# Side-chain changes in an antibody Fv modelled against gacHH

The target was the Rho GTPase-activating protein gacHH from Dictyostelium discoideum.

Target sequence: SNKESLPFRRDVIEKVINHLRENSLDTEGIFRLSGNMESVRGIVKSFAHGEPNLSFEVHNISNALKHYLRSLDPPLIPYEFFLMLLDARKNEDAETIRNIFWKIPSDNRVVLTLLVDLMVKISENSNVNKMNSKNLSIVFGPTILKPRTPTLDRMALMTETQLQCGIIQTFIEDFHYIF

Starting Fv, with heavy (HC) and light (LC) chains each numbered sequentially: VH: EVQLVESGGDLVQPGGSLRLSCAASGFTFSWYWMHWVRQAPGKGLEWVSFISDDSSVHYYADSVKDRFTISRDNAKKSLYLQMTSLRAEDTAVYYCAKDKYSAFDIWGQGTLVTVSS VL: EIVMTQSPATLSVSPGERATLSCRASQSVRSDLHWYQQKPGQAPRRLIYRASTRATGIPARFSGSGSGTEFTLTISSLQSEDFAIYYCQQWYDTPPTFGGGTKVEIK

Co-folded model of the target and the binder:
Amino acid sequence: SNKESLPFRRDVIEKVINHLRENSLDTEGIFRLSGNMESVRGIVKSFAHGEPNLSFEVHNISNALKHYLRSLDPPLIPYEFFLMLLDARKNEDAETIRNIFWKIPSDNRVVLTLLVDLMVKISENSNVNKMNSKNLSIVFGPTILKPRTPTLDRMALMTETQLQCGIIQTFIEDFHYIF
Amino acid sequence: EVQLVESGGDLVQPGGSLRLSCAASGFTFSWYWMHWVRQAPGKGLEWVSFISDDSSVHYYADSVKDRFTISRDNAKKSLYLQMTSLRAEDTAVYYCAKDKYSAFDIWGQGTLVTVSS
Amino acid sequence: EIVMTQSPATLSVSPGERATLSCRASQSVRSDLHWYQQKPGQAPRRLIYRASTRATGIPARFSGSGSGTEFTLTISSLQSEDFAIYYCQQWYDTPPTFGGGTKVEIK
Repeated sequence: SNKESLPFRRDVIEKVINHLRENSLDTEGIFRLSGNMESVRGIVKSFAHGEPNLSFEVHNISNALKHYLRSLDPPLIPYEFFLMLLDARKNEDAETIRNIFWKIPSDNRVVLTLLVDLMVKISENSNVNKMNSKNLSIVFGPTILKPRTPTLDRMALMTETQLQCGIIQTFIEDFHYIF
Repeated sequence: EVQLVESGGDLVQPGGSLRLSCAASGFTFSWYWMHWVRQAPGKGLEWVSFISDDSSVHYYADSVKDRFTISRDNAKKSLYLQMTSLRAEDTAVYYCAKDKYSAFDIWGQGTLVTVSS
Repeated sequence: EIVMTQSPATLSVSPGERATLSCRASQSVRSDLHWYQQKPGQAPRRLIYRASTRATGIPARFSGSGSGTEFTLTISSLQSEDFAIYYCQQWYDTPPTFGGGTKVEIK
């Protein structure tokens, strides 16, 4: 299937996020609008090989990062944290969300901090780029926070998706408290 | 020209089922998040459901969330709303709408669903 | 969910005069407030998005202002085609919600 997992490369993700921080804050629809899929596929392969090729239009880079993160197994937030985070979000418990974040392995925490900081910067410039915290949470919720075994129950899936997105929105809106 | 065209509205009995369709043209459908919005006769607008561009995120109004299912087929440039356990209060014109940064920039003409004995 | 309250419910205005429509949110929606016009038998159309930006093709007589919880739509010189129902809408937080509408009618 097209679900072949990709290796977690902290150094690659850091380079890509830093590139986007320098080049995307003014870009309308960043992370939301599509890029050229042939280019995106090639860029994702360069990430997986540890040699990120960033000589492309910024939408292709942002889409490549999104697709790369989506292809990680385990995901950026490891599976064992999924239910704990959803429960804390359901209870509107930002303190528990913070405590769980600090239990995540250190390499994943560094990458997650950089990614959420980028989302904060984008959302602070949303008058220009049109991407607020809610828009970004829809993009990144299912991208970085996933269950090990997806539910087949439609109602449970809807609730999980709402909570996944809510956690990312909490990360963005309460960044200085949680991170 | 950018268009959204709904179809599938009908007269149905309470407890019945109905599937609405929305055909998109004039824009790259797969890039955009989509909504259903309804309006009961003589009443205001009520948001019903949302689906993201890759179908990974779905939201529903509380009044419908255990009865309605939104879906899309990007290859066919089509949005769907599967409705079950229909009630009199679901009687409305149903619009599909294109999301543009949390607002609805393009609306279809609507399709009427009437739930009556 | 965020409740949107529009006032007045009905506004009677003479052609050529100014119309002012109010929308209040139950909690801050920052600038994620949008305005729609709906004429009888037609689908809504977007007038203003993000509180103050006119949509493409919308005449300059329409303007929006406000942020946080208080928003205003102004029609500076009402034309015959402006008699319609106007709705505000937010999606700062899920679910998206609409106000109850303001009907603008000829005096």

Every structure and binding outcome described here was predicted by computation, and none was measured.

## LC T94->Y

The first mutant placed tyrosine at LC T94, a CDR-L3 residue with no steady contact with the target. The predicted effect was negative, and the starting design remained the parent.

The tyrosine lay against target Q162, while several heavy-chain contacts shifted, including a loss of packing between HC Y101 and target E28. The new contact may have come at the expense of the fit elsewhere.

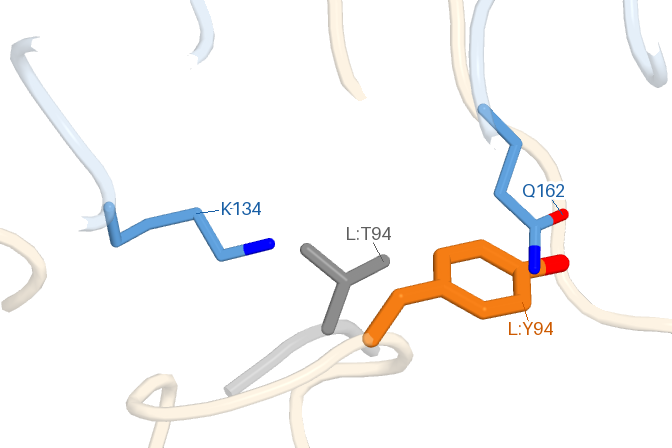
LC T94->Y is shown with the old side chain in gray, the new one in orange, and target K134 and Q162 in blue. The close-ups each come from a single predicted structure, whose polar contacts are dashed; the text goes by what most predictions agree on, which may be fewer bonds.

## HC W31->F

In CDR-H1, HC W31 packed against target S34 and hydrogen-bonded to it. With phenylalanine in its place, the Fv was far less likely to bind, by the model, and the change was dropped.

No reliable pose emerged, so the new contacts could not be read. Phenylalanine has a smaller ring and lacks the indole NH, and either difference could have mattered beside the target serine.

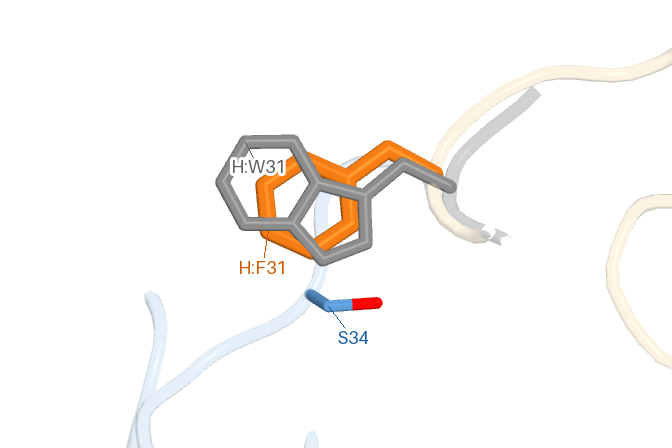
HC W31->F is shown beside target S34.

## LC T94->W

This mutant returned to LC T94, which lacked a consistent target partner, and substituted tryptophan. The predicted effect was positive, and the mutant became the parent.

LC W94 packed against target I138, and nearby LC W91 gained a backbone hydrogen bond with target K134. Target I138 was already surrounded by HC W33, HC F50, HC V57 and LC W91, so the indole probably extended a hydrophobic cluster. Tyrosine had met target Q162 instead, suggesting that the benefit depended on where the ring settled.

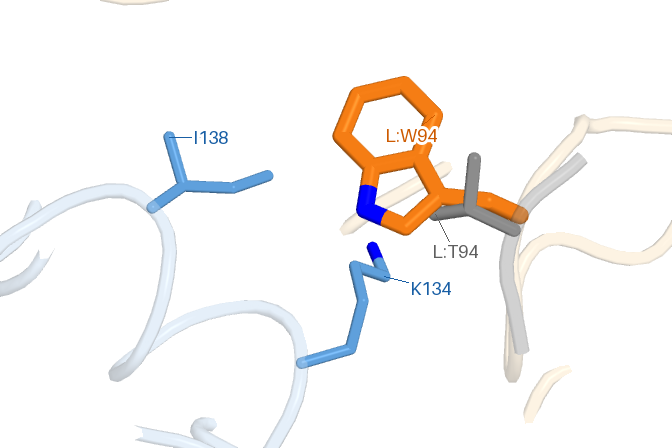
LC T94->W is shown with target K134 and I138.

## LC W91->E

LC W91 in CDR-L3, which rested against target K134 and I138 and shared a backbone hydrogen bond with the lysine, was changed to glutamate. By the model, this mutant was about as likely to bind as the parent, which was retained.

The backbone bond survived, but the ring's packing disappeared, as did the hydrogen bonds from HC S102 to target K134 and N135. Gains elsewhere may have compensated, among them HC Y59 against target I138 and a salt bridge from HC D53 to target K66.

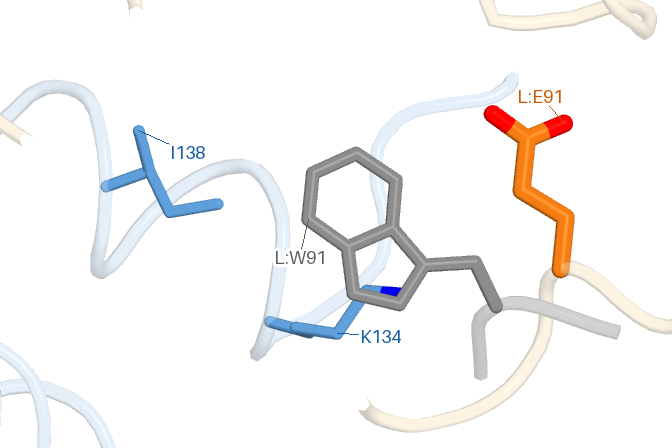
LC W91->E is shown with target K134 and I138.

## LC D32->K

The CDR-L1 residue LC D32 hydrogen-bonded to target N132. Reversing its charge with lysine had a strongly negative predicted effect, so the aspartate stayed.

The model could not place this mutant with confidence. Target N132 lies between K130 and K134 in the sequence, and a plausible explanation is that an added positive charge was repelled there. Lysine also cannot accept a hydrogen bond through its side chain as aspartate can.

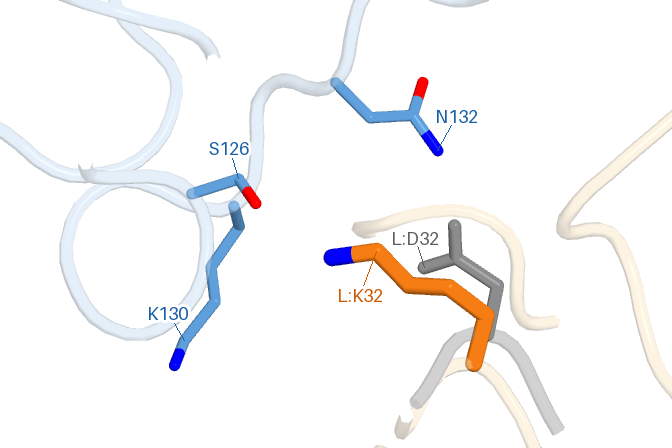
LC D32->K is shown near target S126, K130 and N132.

## HC V57->S

Serine replaced HC V57, a CDR-H2 residue that nestled against target I138, P142 and T161. The model made this mutant much less likely to bind, and it was set aside.

There was no dependable complex to inspect. Small, polar serine presumably left a largely nonpolar patch poorly covered where the branched valine had fitted.

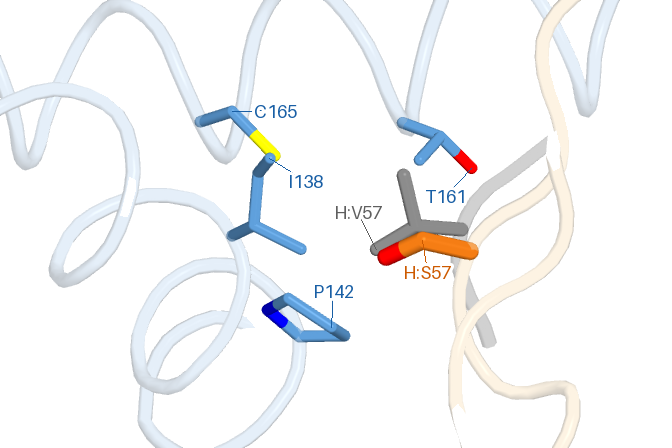
HC V57->S is shown with target I138, P142, T161 and C165.

## HC S102->D

HC S102 in CDR-H3 formed hydrogen bonds with target K134 and N135, and was changed to aspartate. The predicted effect was large and positive, and the change was carried forward alongside LC W94.

The aspartate kept the bond to target N135 and formed salt bridges with target R32 and K134. Farther away, HC D66 gained contact with target M155. The likely advantage was that a short acidic side chain could preserve the serine's polar role while pairing with the basic residues around it.

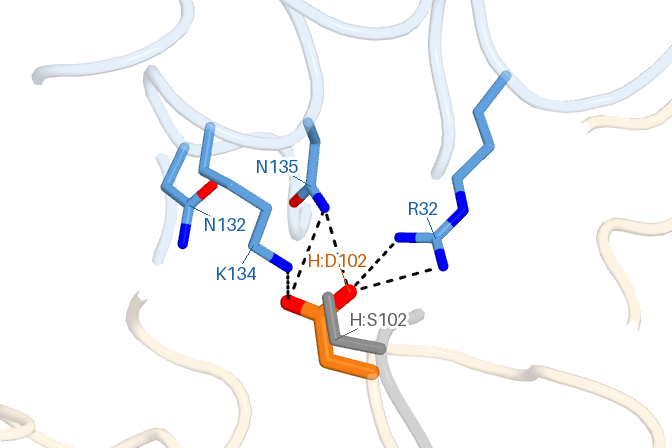
HC S102->D is shown among target R32, N132, K134 and N135.

## HC S30->Y / LC W94->L

This mutant combined tyrosine at HC S30, a CDR-H1 residue that only grazed target S34, with leucine at LC W94, which lay against target I138. Together they made binding less likely, by the model, and neither was kept.

HC Y30 packed against target S34 and M37, and its neighbours gained contacts too. However, LC L94 had no steady hold on the target, and HC Y101 lost its hydrogen bond to target E28. Removal of the indole from target I138 may have outweighed the gains, although the two changes were not tested separately.

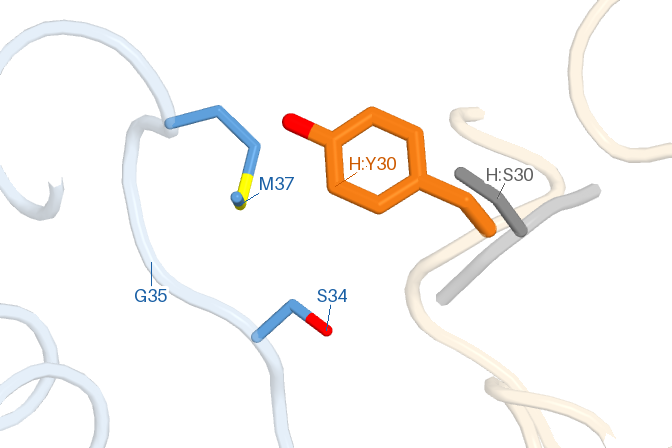
HC S30->Y is shown with target S34, G35 and M37.

## HC Y101->F

In CDR-H3, HC Y101 hydrogen-bonded to target E28 and packed against E28 and K130. Removing its hydroxyl by a change to phenylalanine had an essentially neutral predicted effect, and the parent kept tyrosine.

The hydrogen bond was gone, but the ring touched target E28, G29, R32 and K130. The hydroxyl therefore seemed dispensable as long as a ring covered this surface.

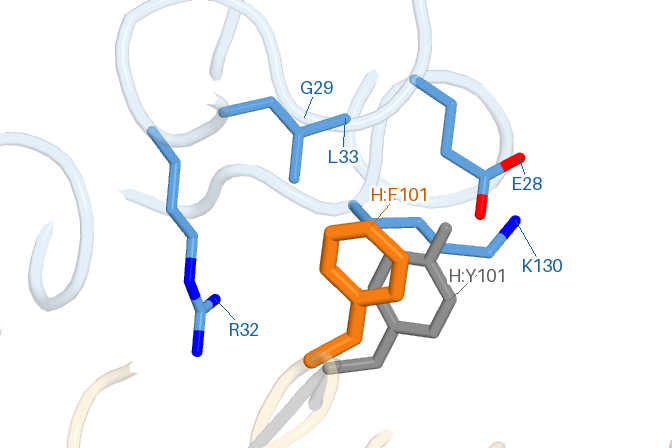
HC Y101->F is shown with target E28, G29, R32, L33 and K130.

## HC Y101->K

The same tyrosine, with its ring against target E28 and K130, was next changed to lysine. The predicted effect was negative, leaving the parent in place.

HC K101 formed a salt bridge with target E28 but lost the ring's packing, and backbone hydrogen bonds from HC K65 and F68 to target R154 also disappeared. An ion pair was apparently a poor substitute for aromatic contact, perhaps partly because target R32 and K130 were nearby.

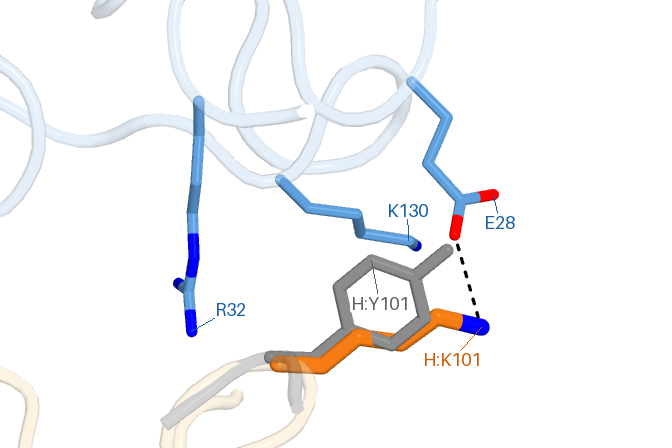
HC Y101->K is shown with target E28, R32 and K130.

## HC Y101->W / LC R50->Y

Here tryptophan replaced HC Y101, the partner of target E28 and K130, and tyrosine replaced LC R50 in CDR-L2, which touched target K130 despite their shared positive charge. The mutant was more likely to bind, by the model, and became the parent with both changes.

HC W101 spread across target E28, G29, L33 and K130, while LC Y50 maintained the packing against K130. In addition, LC D93 hydrogen-bonded to target Q169 and LC W94 reached target K134. The broader ring, relief of charge repulsion, or both could explain the result, since neither change was made alone.

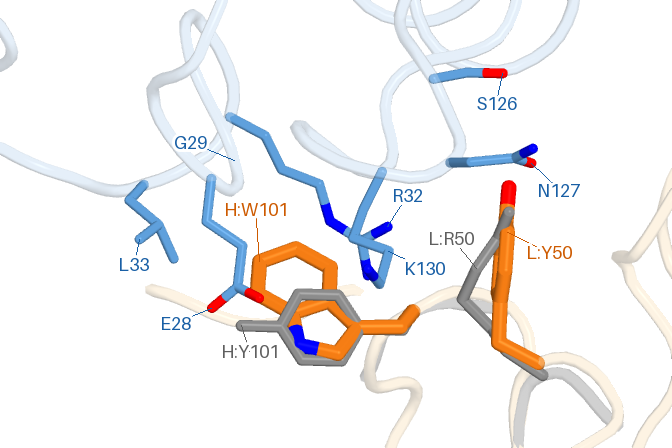
HC Y101->W / LC R50->Y is shown with target residues including E28, G29, L33 and K130.

## LC D32->E

Glutamate lengthened the side chain of LC D32, the hydrogen-bond partner of target N132. The modelled likelihood of binding hardly moved, and the change was not adopted.

LC E32 bonded to the same asparagine. Set beside the lysine mutant, this suggested that charge mattered more here than exact length.

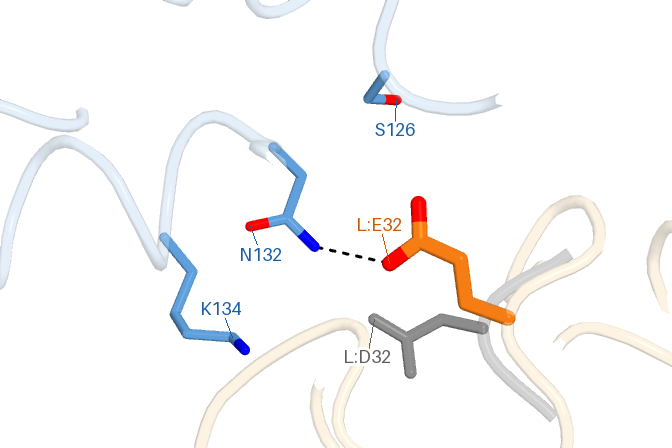
LC D32->E is shown with target S126, N132 and K134.

## LC D32->Y

LC D32, still bonded to target N132 in the parent, was also changed to tyrosine. This had a negative predicted effect, and aspartate was retained.

The ring leaned on target N132 and the hydrogen bond moved to target S126, while LC D93 lost its bond to target Q169. Across the substitutions at this position, the simplest reading was a preference for an acid able to bond to target N132 in lysine-rich surroundings.

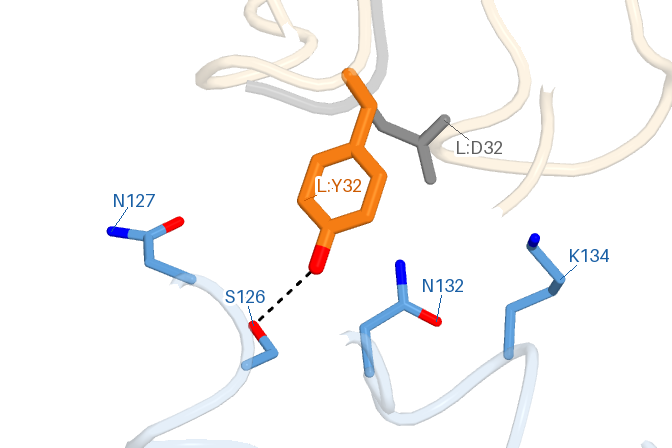
LC D32->Y is shown with target S126, N127, N132 and K134.

## LC R30->Q

LC R30 in CDR-L1 made only glancing contact with target S123, E124, S126 and N127. With glutamine there, the Fv was about equally likely to bind, by the model, and the parent was unchanged.

The glutamine merely brushed target S126, consistent with a peripheral position. Some heavy-chain contacts shifted, including loss of the salt bridge from HC D54 to target R70, with no evident local cause.

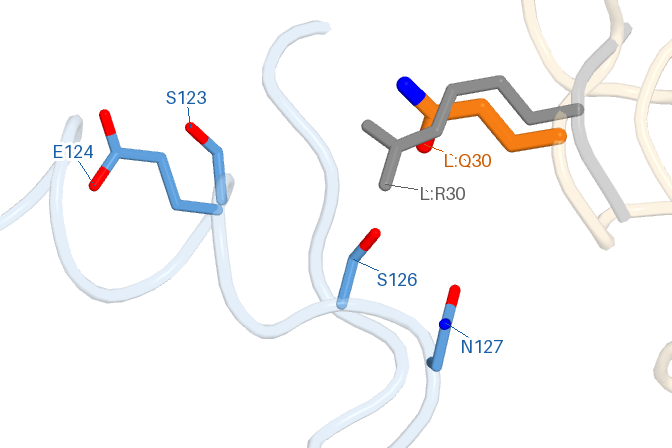
LC R30->Q is shown near target S123, E124, S126 and N127.

## HC Y101->W / HC S102->D / LC R50->Y / LC T94->W

The best design overall carried these four changes and was, by the model, far more likely to bind than the starting Fv. Its interface was predicted with confidence.

Final sequence: VH: EVQLVESGGDLVQPGGSLRLSCAASGFTFSWYWMHWVRQAPGKGLEWVSFISDDSSVHYYADSVKDRFTISRDNAKKSLYLQMTSLRAEDTAVYYCAKDKWDAFDIWGQGTLVTVSS VL: EIVMTQSPATLSVSPGERATLSCRASQSVRSDLHWYQQKPGQAPRRLIYYASTRATGIPARFSGSGSGTEFTLTISSLQSEDFAIYYCQQWYDWPPTFGGGTKVEIK

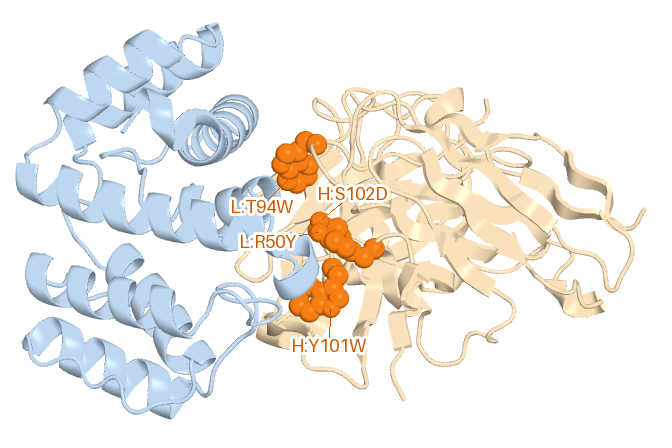
The whole final complex is shown with the target in pale blue, the Fv in pale orange, and side chains that differ from the start as orange spheres.

The predictions favored hydrophobic cover around target I138, supplied by HC W33, HC F50, HC V57, LC W91 and LC W94. Valine was strongly preferred to serine at HC 57, and tryptophan was the best residue tried at LC 94, whereas LC 91 tolerated glutamate. They also favored tryptophan at HC 31 beside target S34, and an aromatic ring at HC 101 over target E28 and K130. The best combination paired HC W101 with uncharged LC Y50.

Near the target's basic residues, the predictions favored acids, above all aspartate at HC 102 between target R32 and K134, along with aspartate or glutamate at LC 32 beside target N132. They argued against lysine at LC 32 or HC 101, tyrosine at LC 32 or LC 94, and the smaller side chains tried at HC 31 and HC 57. Several mutants with negative predicted effects gained contacts, so a new contact is best judged together with the packing and charge pairing it displaces.